# Fitting a Two-Helix Minibinder to a Virulence Factor Domain

How can a small protein grip a surface where acidic side chains lie among aromatic and aliphatic ones? Burying nonpolar groups is favorable, but covering a charge without offering it a partner is costly. A site on a virulence factor domain-containing protein from Chloroflexota poses this problem to a 64-residue minibinder.

Target sequence: MATIRIMYWKEIPVQIQILDGPNSKSIQLDSRFQEGVDAIAMFDGSAGTDAYIDSWHWGKEQNITTNAETESKNLADQYNKNFPNDFVKRIRDLHRSGTRKPSPGAVDHWLN

Starting binder sequence: DSELEKEYKKLKDEFKKQMKEFLKRIADDDGDEEERRKMLPPRFKHIRSLLQFLLELKQKMEQQ

Predicted complex (target, then binder):
């Protein structure tokens, strides 16, 4: 059974992984996501510390119900096209207001 | 195991060193956002490769 999961740095999605038994394949999301990770890491003091490396976590695995290549491409397209272009600003605002939740999936509702 | 943990620590320290060097270069650049973005891809490709390798080691350590 194949599954899909998202690699996050804190709450920021960066990569999709497809797991099929011992085999794995990865799809990088658009470069703006990794750039956003680096911008937030500089903003919140994580850059250059253990926190930068230790904050990479996989999200929940989802079962693939149809074709893994199609489902993973559709998921990547959803993030690439629909995740807010100003997500770095939004995270900075949440952090300054003390309401930031820096964990996998915390801001996925922004896709709506 | 202990050998895998030593390897992970070595690469983690190297990654932190390279990230600190990269951050110094960005901090010294007073260009606009577009110029900072242009500097990221060449330098960051190397750092990202180290990150990918670190994450693979971390996954192996978690499976032990």
């Amino acid at each position: 059974m194949a599954t899909i999961r998202i690699m996050y740095w804190k709450e920021i999605p960066v990569q999709i992984q497809i797991l099929d038994g011992p085999n794995s394949k990865s799809i990088q999301l658009d470069s703006r996501f990794q750039e956003g990770v680096d911008a937030i890491a500089m903003f919140d003091g994580s850059a250059g510390t253990d926190a930068y490396i230790d904050s990479w976590h996989w999200g929940k695995e989802q079962n693939i119900t149809t074709n893994a290549e199609t489902e993973s491409k559709n998921l990547a397209d959803q993030y690439n096209k629909n995740f807010p272009n100003d997500f770095v600003k939004r995270i900075r605002d949440l952090h300054r207001s003390g309401t930031r939740k820096p964990s996998p999936g915390a801001v996925d509702h922004w896709l709506n | 195991d202990s050998e895998l943990e030593k390897e992970y620590k070595k690469l983690k320290d190297e990654f932190k060193k390279q990230m600190k060097e990269f951050l110094k270069r960005i901090a010294d650049d007073d260009g606009d956002e577009e110029e900072r973005r242009k500097m990221l891809p060449p330098r960051f490709k190397h750092i990202r490769s180290l990150l990918q390798f670190l994450l693979e080691l971390k996954q192996k350590m978690e499976q032990q």

All structures and outcomes here come from computation, and none is measured. Each step alters the best design so far, called the reference, which is initially the starting binder. Substitutions are always in the binder.

## Step 1

By best estimate, does Lys12→Gln strengthen, weaken or preserve binding?

Result: It weakens binding, by this estimate. The substitution removes a positive charge from helix 1 of the binder. Neither the starting design nor the variant can be placed reliably on the target, so no particular contact accounts for the loss. Lys12 stays.

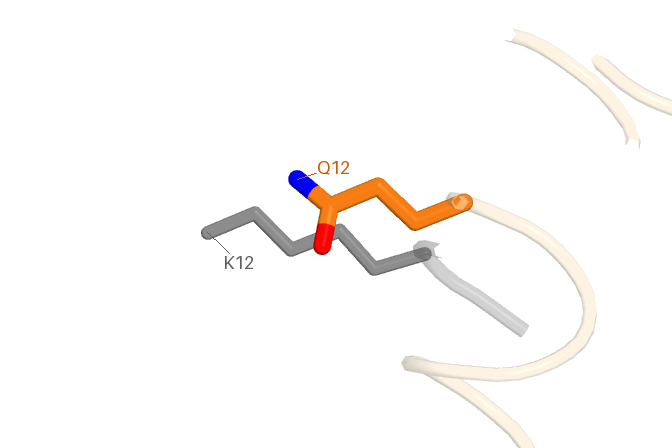
Lys12→Gln, with no target residue near enough to draw; close-ups show old side chains in gray, new ones in orange and target residues in blue. Only one of the repeated predictions is pictured each time, with dashes for its possible hydrogen bonds; the discussion ignores those that don't recur across predictions.

## Step 2

Is the predicted binding of the Tyr8→Arg/Lys12→Tyr/Leu23→Met variant stronger or weaker?

Result: Weaker. All three positions lie in helix 1, where a charge and an aromatic ring effectively trade places and a branched side chain becomes unbranched. The binder's position remains uncertain and the three effects cannot be separated. None is kept.

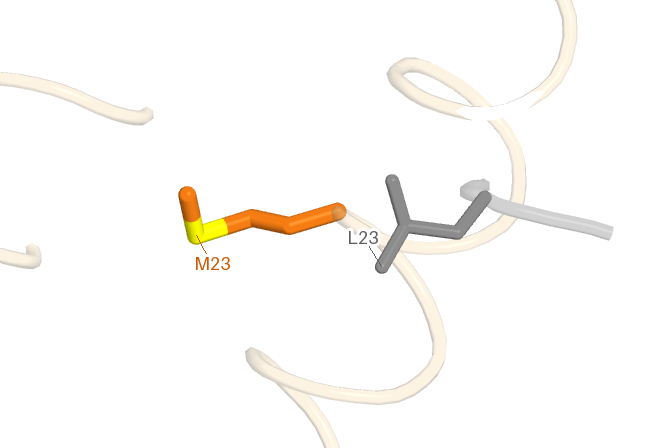
Leu23→Met, with no target residue close enough to appear.

## Step 3

What is the likely effect of Phe15→His/Leu51→Phe/Gln52→Tyr?

Result: Likely a loss in predicted binding. Helix 1 receives a more polar ring, and helix 2 gains two bulky aromatics. Without a dependable model of the complex, the cause stays open. The reference is unchanged.

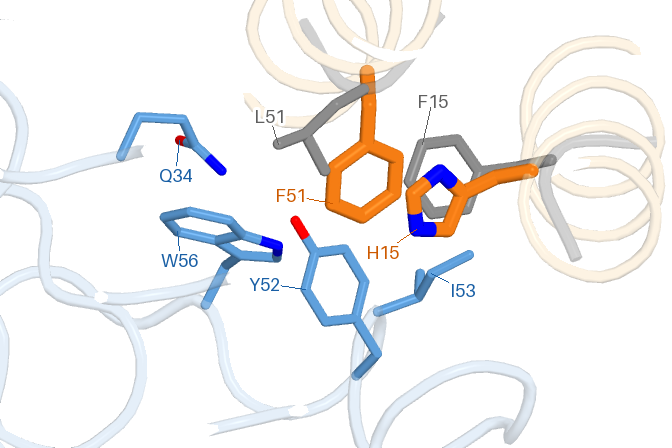
Leu51→Phe and Phe15→His, with target Gln34, Tyr52, Ile53 and Trp56.

## Step 4

Would the Arg48→Ala variant be expected to bind more weakly than the reference, or more strongly?

Result: Probably neither; the two are roughly equal. Ala48, in helix 2, makes no consistent contact with the target, and the original arginine has no well-defined placement to compare it with. Removing this long, charged side chain appears to cost little. Arg48 stays.

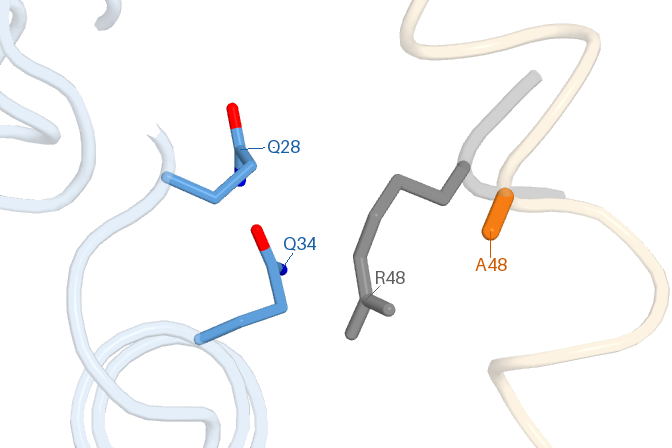
Arg48→Ala, with target Gln28 and Gln34.

## Step 5

Is Leu23→Ser estimated to strengthen, weaken or preserve binding?

Result: It weakens binding, by this estimate. Serine offers less nonpolar surface than leucine and is a poorer helix former. Either could matter in helix 1, but neither design docks clearly enough to tell. Leu23 stays.

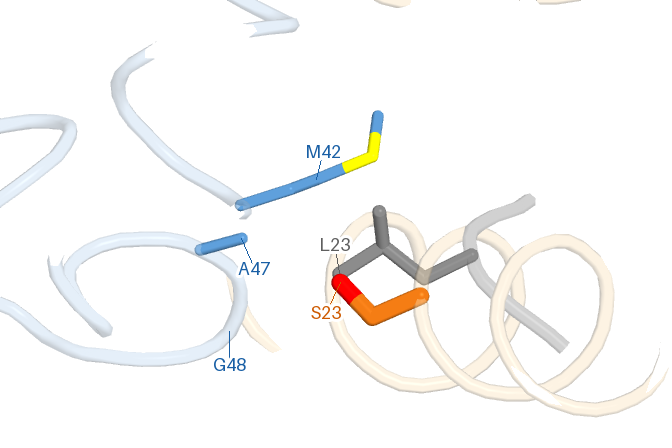
Leu23→Ser, with target Met42, Ala47 and Gly48.

## Step 6

Which word fits the predicted binding of Arg37→Glu/Leu40→Phe/Pro41→Val: stronger or weaker?

Result: Stronger. The previously unsettled binder now takes a defined position, with all three helix 2 residues facing the target. Glu37 rests against target Ala39 and forms a salt bridge with target Arg92, which an arginine would tend to repel. Phe40 covers target Asp38 and Met42, and Val41 meets target Glu35.

Replacing proline also restores a backbone NH, which may steady the helix. Each change is chemically plausible, but the credit belongs to the group. This variant becomes the reference.

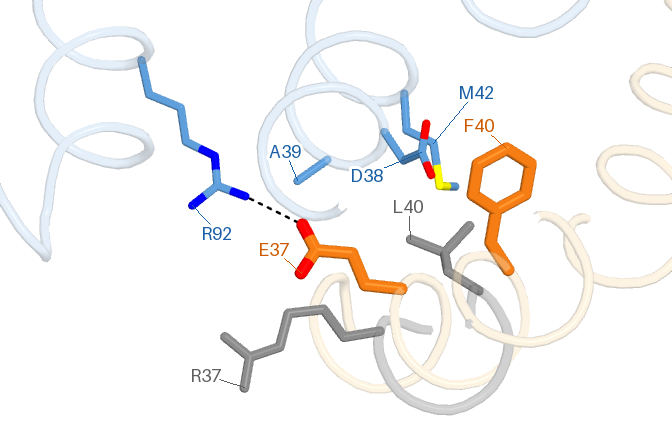
Arg37→Glu and Leu40→Phe, with target Asp38, Ala39, Met42 and Arg92, and the old binder superposed on the new one.

## Step 7

What is Lys20→Gln likely to do?

Result: Likely no real change in predicted binding. Lys20, in helix 1, lies against Gly48 in a target loop. Glutamine keeps that contact and adds a hydrogen bond to the glycine's backbone. An exposed hydrogen bond often just replaces one to water, which may be why it brings no benefit. Lys20 stays.

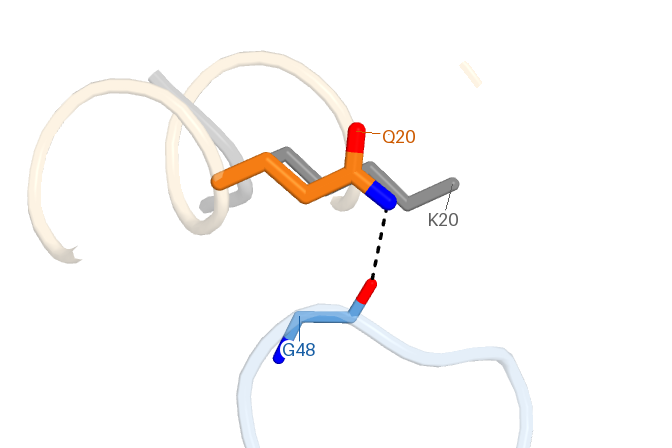
Lys20→Gln, with target Gly48.

## Step 8

Would Lys12→Asn/Lys16→Arg/Phe44→Lys be expected to bind more weakly than the reference, or more strongly?

Result: Much more weakly, most likely. In the reference, helix 1 reaches two target carboxylates: Lys12 pairs with Asp54 and Lys16 with Asp50. Phe44, in helix 2, sits against target Asp38 and Tyr52.

The variant no longer docks reliably. Asparagine cannot form a salt bridge, and lysine at 44 puts a charge where a nonpolar ring was. Both are plausible causes, though no substitution is isolated. All three are dropped.

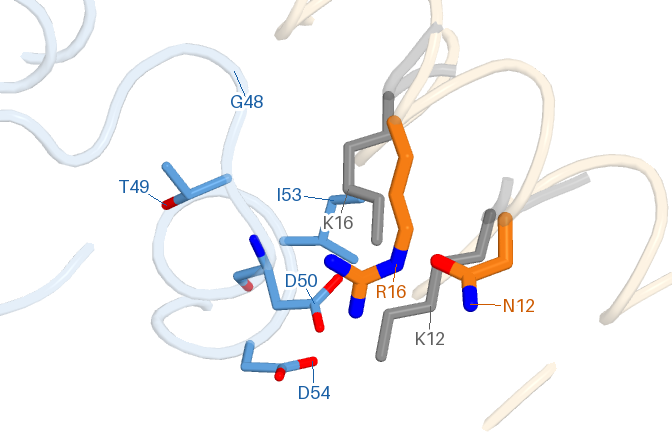
Lys16→Arg and Lys12→Asn, superposed on the earlier complex, with target Gly48, Thr49, Asp50, Ile53 and Asp54.

## Step 9

By best estimate, does Lys58→Arg strengthen, weaken or preserve binding?

Result: It strengthens binding, by this estimate. Lys58, late in helix 2, has no lasting contact with the target. Arg58 lies against Trp56 on a target strand and hydrogen-bonds to its backbone. A flat guanidinium group suits both roles, though these contacts are not proven to cause the gain. Arg58 joins the reference.

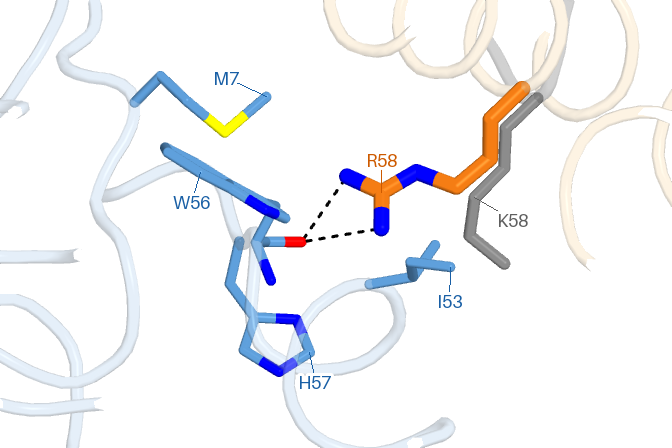
Lys58→Arg, with target Met7, Ile53, Trp56 and His57.

## Step 10

Is predicted binding stronger or weaker with Leu51→Phe?

Result: Much weaker. Leu51, in helix 2, nestles against target Tyr52 and Trp56. Phenylalanine keeps both neighbors and also reaches target Ile53. Elsewhere, binder Val41 picks up target Asp38 and Ala39, while binder Lys12 loses touch with target Asp50.

These contacts do not explain so large a loss. One inference is that the rigid ring is too big for a space that suits leucine and shifts the binder. The same substitution is part of the unfavorable set in step 3. Leu51 stays.

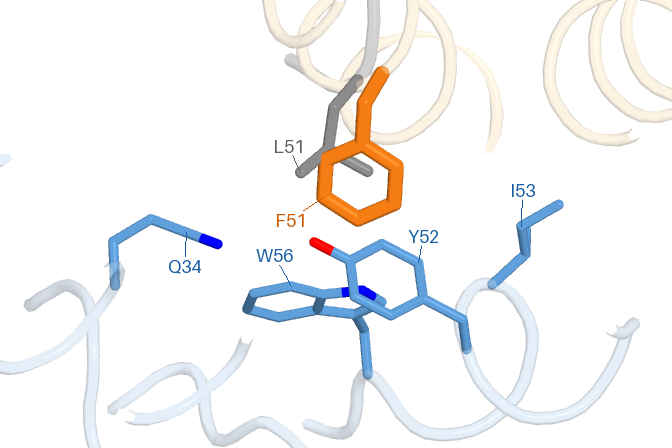
Leu51→Phe, with target Gln34, Tyr52, Ile53 and Trp56.

## Step 11

What is the likely effect of Tyr8→Phe/Lys16→Tyr/Ile26→Met?

Result: Likely a large loss in predicted binding. In helix 1 of the reference, Tyr8 only grazes target Ile53 and Ile26 only brushes target Met42. Lys16 is more involved, lying along target Thr49, Asp50 and Ile53 and forming a salt bridge with Asp50.

The variant has no dependable placement. Losing that charge pair is the obvious suspect, but the other substitutions cannot be cleared. The reference stands.

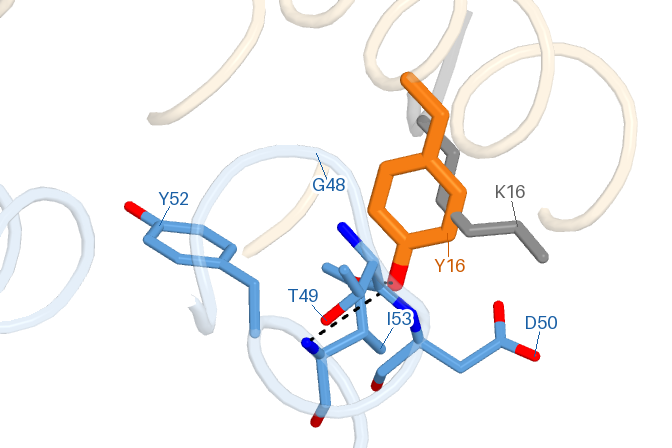
Lys16→Tyr, with target Gly48, Thr49, Asp50, Tyr52 and Ile53.

## Step 12

Should Lys12→Arg/Phe15→Met/Leu55→Glu be expected to bind more weakly than the reference, or more strongly?

Result: Far more weakly, most likely. In the reference, Lys12 pairs with target Asp54, Phe15 covers target Tyr52 and Ile53, and Leu55 leans on target Trp56.

The variant's position becomes uncertain. Arginine preserves the charge at 12 but alters its shape, methionine removes a ring, and glutamate puts a carboxylate where leucine met an aromatic surface. The last seems the poorest chemical match, but it is not tested alone. None is kept.

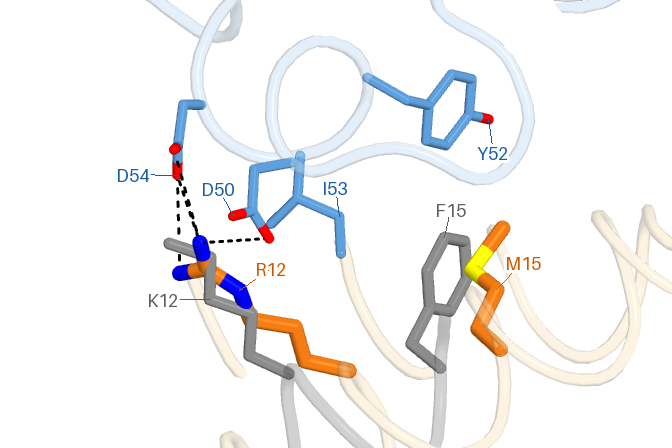
Lys12→Arg and Phe15→Met, with target Asp50, Tyr52, Ile53 and Asp54.

## Step 13

Is Arg48→Gln estimated to strengthen, weaken or preserve binding?

Result: It preserves binding, by this estimate. Arg48 touches target Gln34, and glutamine keeps that contact while adding a hydrogen bond. Together with the alanine result in step 4, this suggests that neither charge nor length matters much here. Arg48 stays.

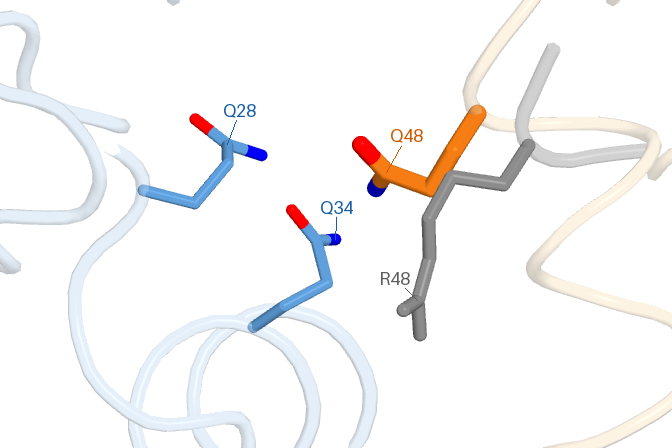
Arg48→Gln, with target Gln28 and Gln34.

## Step 14

Which word fits the predicted binding of Phe44→Met: stronger or weaker?

Result: Stronger, by a wide margin. Methionine touches the same target residues as phenylalanine, Asp38 and Tyr52. The differences appear nearby in helix 2, where Phe40 now reaches target Ala47 and Val41 adds target Asp38 and Ala39.

A slimmer, flexible side chain probably lets the helix settle closer. Lysine is flexible too, but unlike methionine it is charged, which may have counted against it in step 8. Met44 joins the reference.

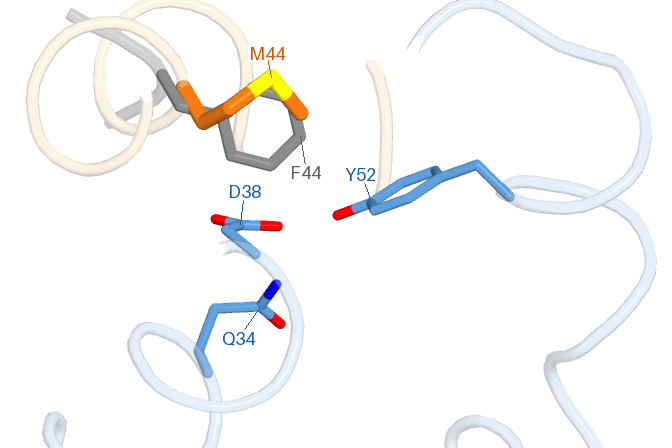
Phe44→Met, with target Gln34, Asp38 and Tyr52.

## Step 15

What is Phe22→Ile/Pro42→Arg/Gln59→Asp likely to do?

Result: Likely a gain in predicted binding. Position 22 in helix 1 and position 42 in helix 2 make no persistent target contact before or after. Position 59 switches its hydrogen bond from target Gln17 to target Trp58. Meanwhile, binder Arg48 loses a salt bridge with target Asp38, and binder Gln52 loses a hydrogen bond to target Gln15.

The contacts alone do not account for the gain. Removing another proline may favor the helix, or the new hydrogen bond may be better placed. All three substitutions are carried forward.

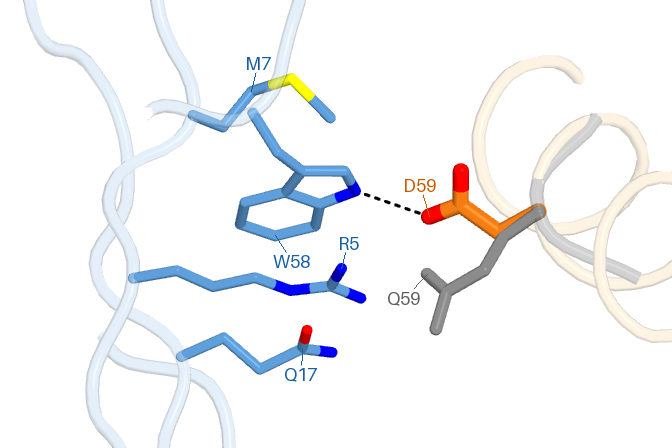
Gln59→Asp, with target Arg5, Met7, Gln17 and Trp58.

## Step 16

Would Phe15→His/Lys20→Gln/Gln52→His be expected to bind more weakly than the reference, or more strongly?

Result: Probably neither; they are roughly equal. His15 covers target Tyr52 and Ile53 as phenylalanine does, suggesting that a smaller ring can serve. Gln20 again bonds to the backbone of target Gly48, and His52 only skims target Gln28.

Elsewhere, binder Lys16 gains target Gly48 and binder Arg48 regains its salt bridge with target Asp38, while binder Met19 loses target Ile53. Small effects may cancel. The reference is unchanged.

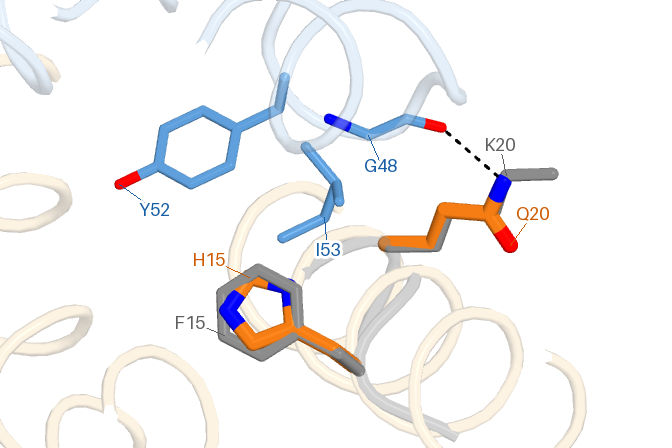
Phe15→His and Lys20→Gln, with target Gly48, Tyr52 and Ile53.

## Step 17

By best estimate, does Arg58→His strengthen, weaken or preserve binding?

Result: It preserves binding, by this estimate. Histidine gives up both the contact with target Trp56 and the hydrogen bond to its backbone. Those interactions therefore seem dispensable in the present design, which cautions against treating them as the full explanation for step 9. Arg58 stays.

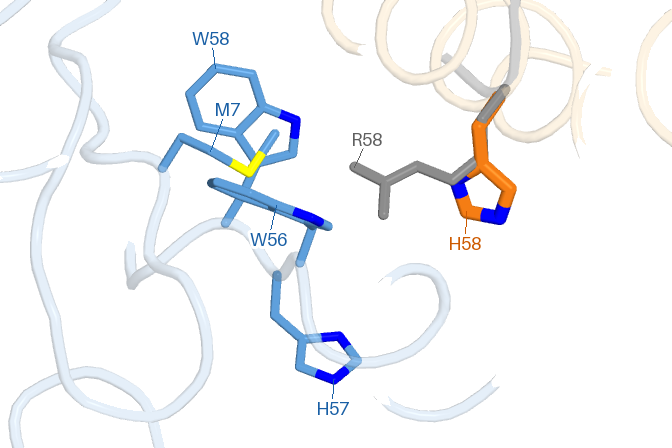
Arg58→His, with target Met7, Trp56, His57 and Trp58.

## Step 18

Is the predicted binding of the Gln52→His variant stronger or weaker?

Result: Neither; it is about equal. Binder Gln52, in helix 2, makes only glancing contact with target Gln15 and Gln28, and histidine retains just the latter. Exchanging polar groups at the rim of the interface apparently matters little. Gln52 stays.

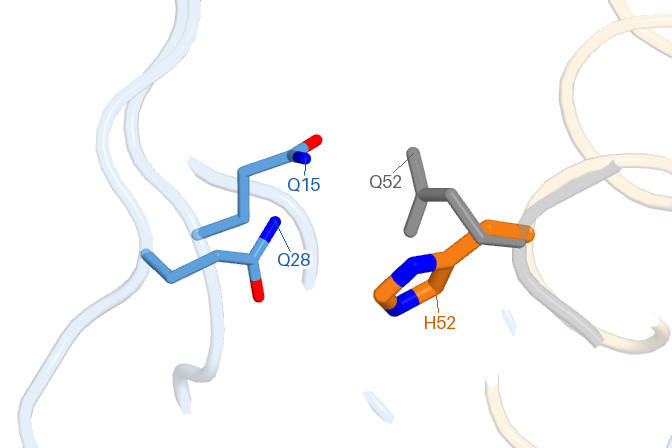
Gln52→His, with target Gln15 and Gln28.

## The resulting design

The best design overall is the reference established in step 15, carrying Phe22→Ile/Arg37→Glu/Leu40→Phe/Pro41→Val/Pro42→Arg/Phe44→Met/Lys58→Arg/Gln59→Asp. It is predicted to bind far better than the starting design, and its interface is modelled with confidence.

Final binder sequence: DSELEKEYKKLKDEFKKQMKEILKRIADDDGDEEEREKMFVRRMKHIRSLLQFLLELRDKMEQQ

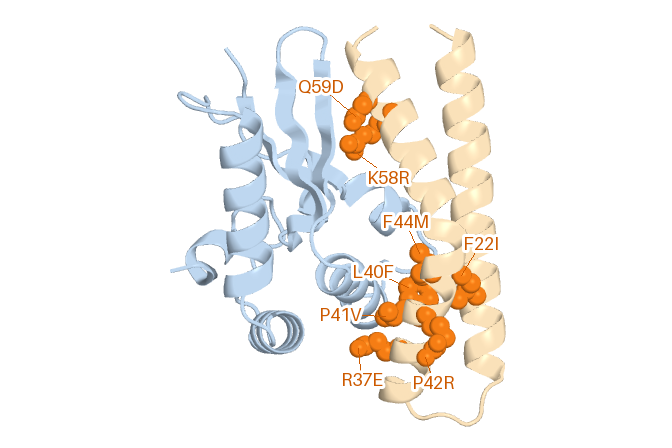
The whole final complex, with the target in pale blue, the binder in pale orange and side chains that differ from the start as orange spheres.

## What this target wants

The predictions favor a nonpolar center of carefully chosen size. Binder Phe15, Met19, Met44, Leu51 and Leu55 gather around target Tyr52, Ile53 and Trp56, while Leu23, Ile26 and Phe40 cover target Met42. The clearest single-substitution evidence favors methionine at 44 and leucine at 51, each well ahead of phenylalanine.

Around that center, the modelled interface pairs opposite charges. Binder Lys12, Lys16 and Lys45 meet target Asp54, Asp50 and Glu35, respectively, and binder Glu37 meets target Arg92. The predictions also favor replacing the prolines at binder positions 41 and 42, though only as part of grouped changes. Binder positions 20, 48 and 52 tolerate the alternatives tried singly, and position 58 accepts histidine as well as arginine.

The computed results argue against extra bulk at binder positions 44 and 51, serine at 23 and loss of the charge at 12. Less directly, they discourage replacing Lys16 or putting a charge at 44 or 55. An added hydrogen bond at the rim is not enough by itself to improve predicted binding; the fit of the center appears to matter more.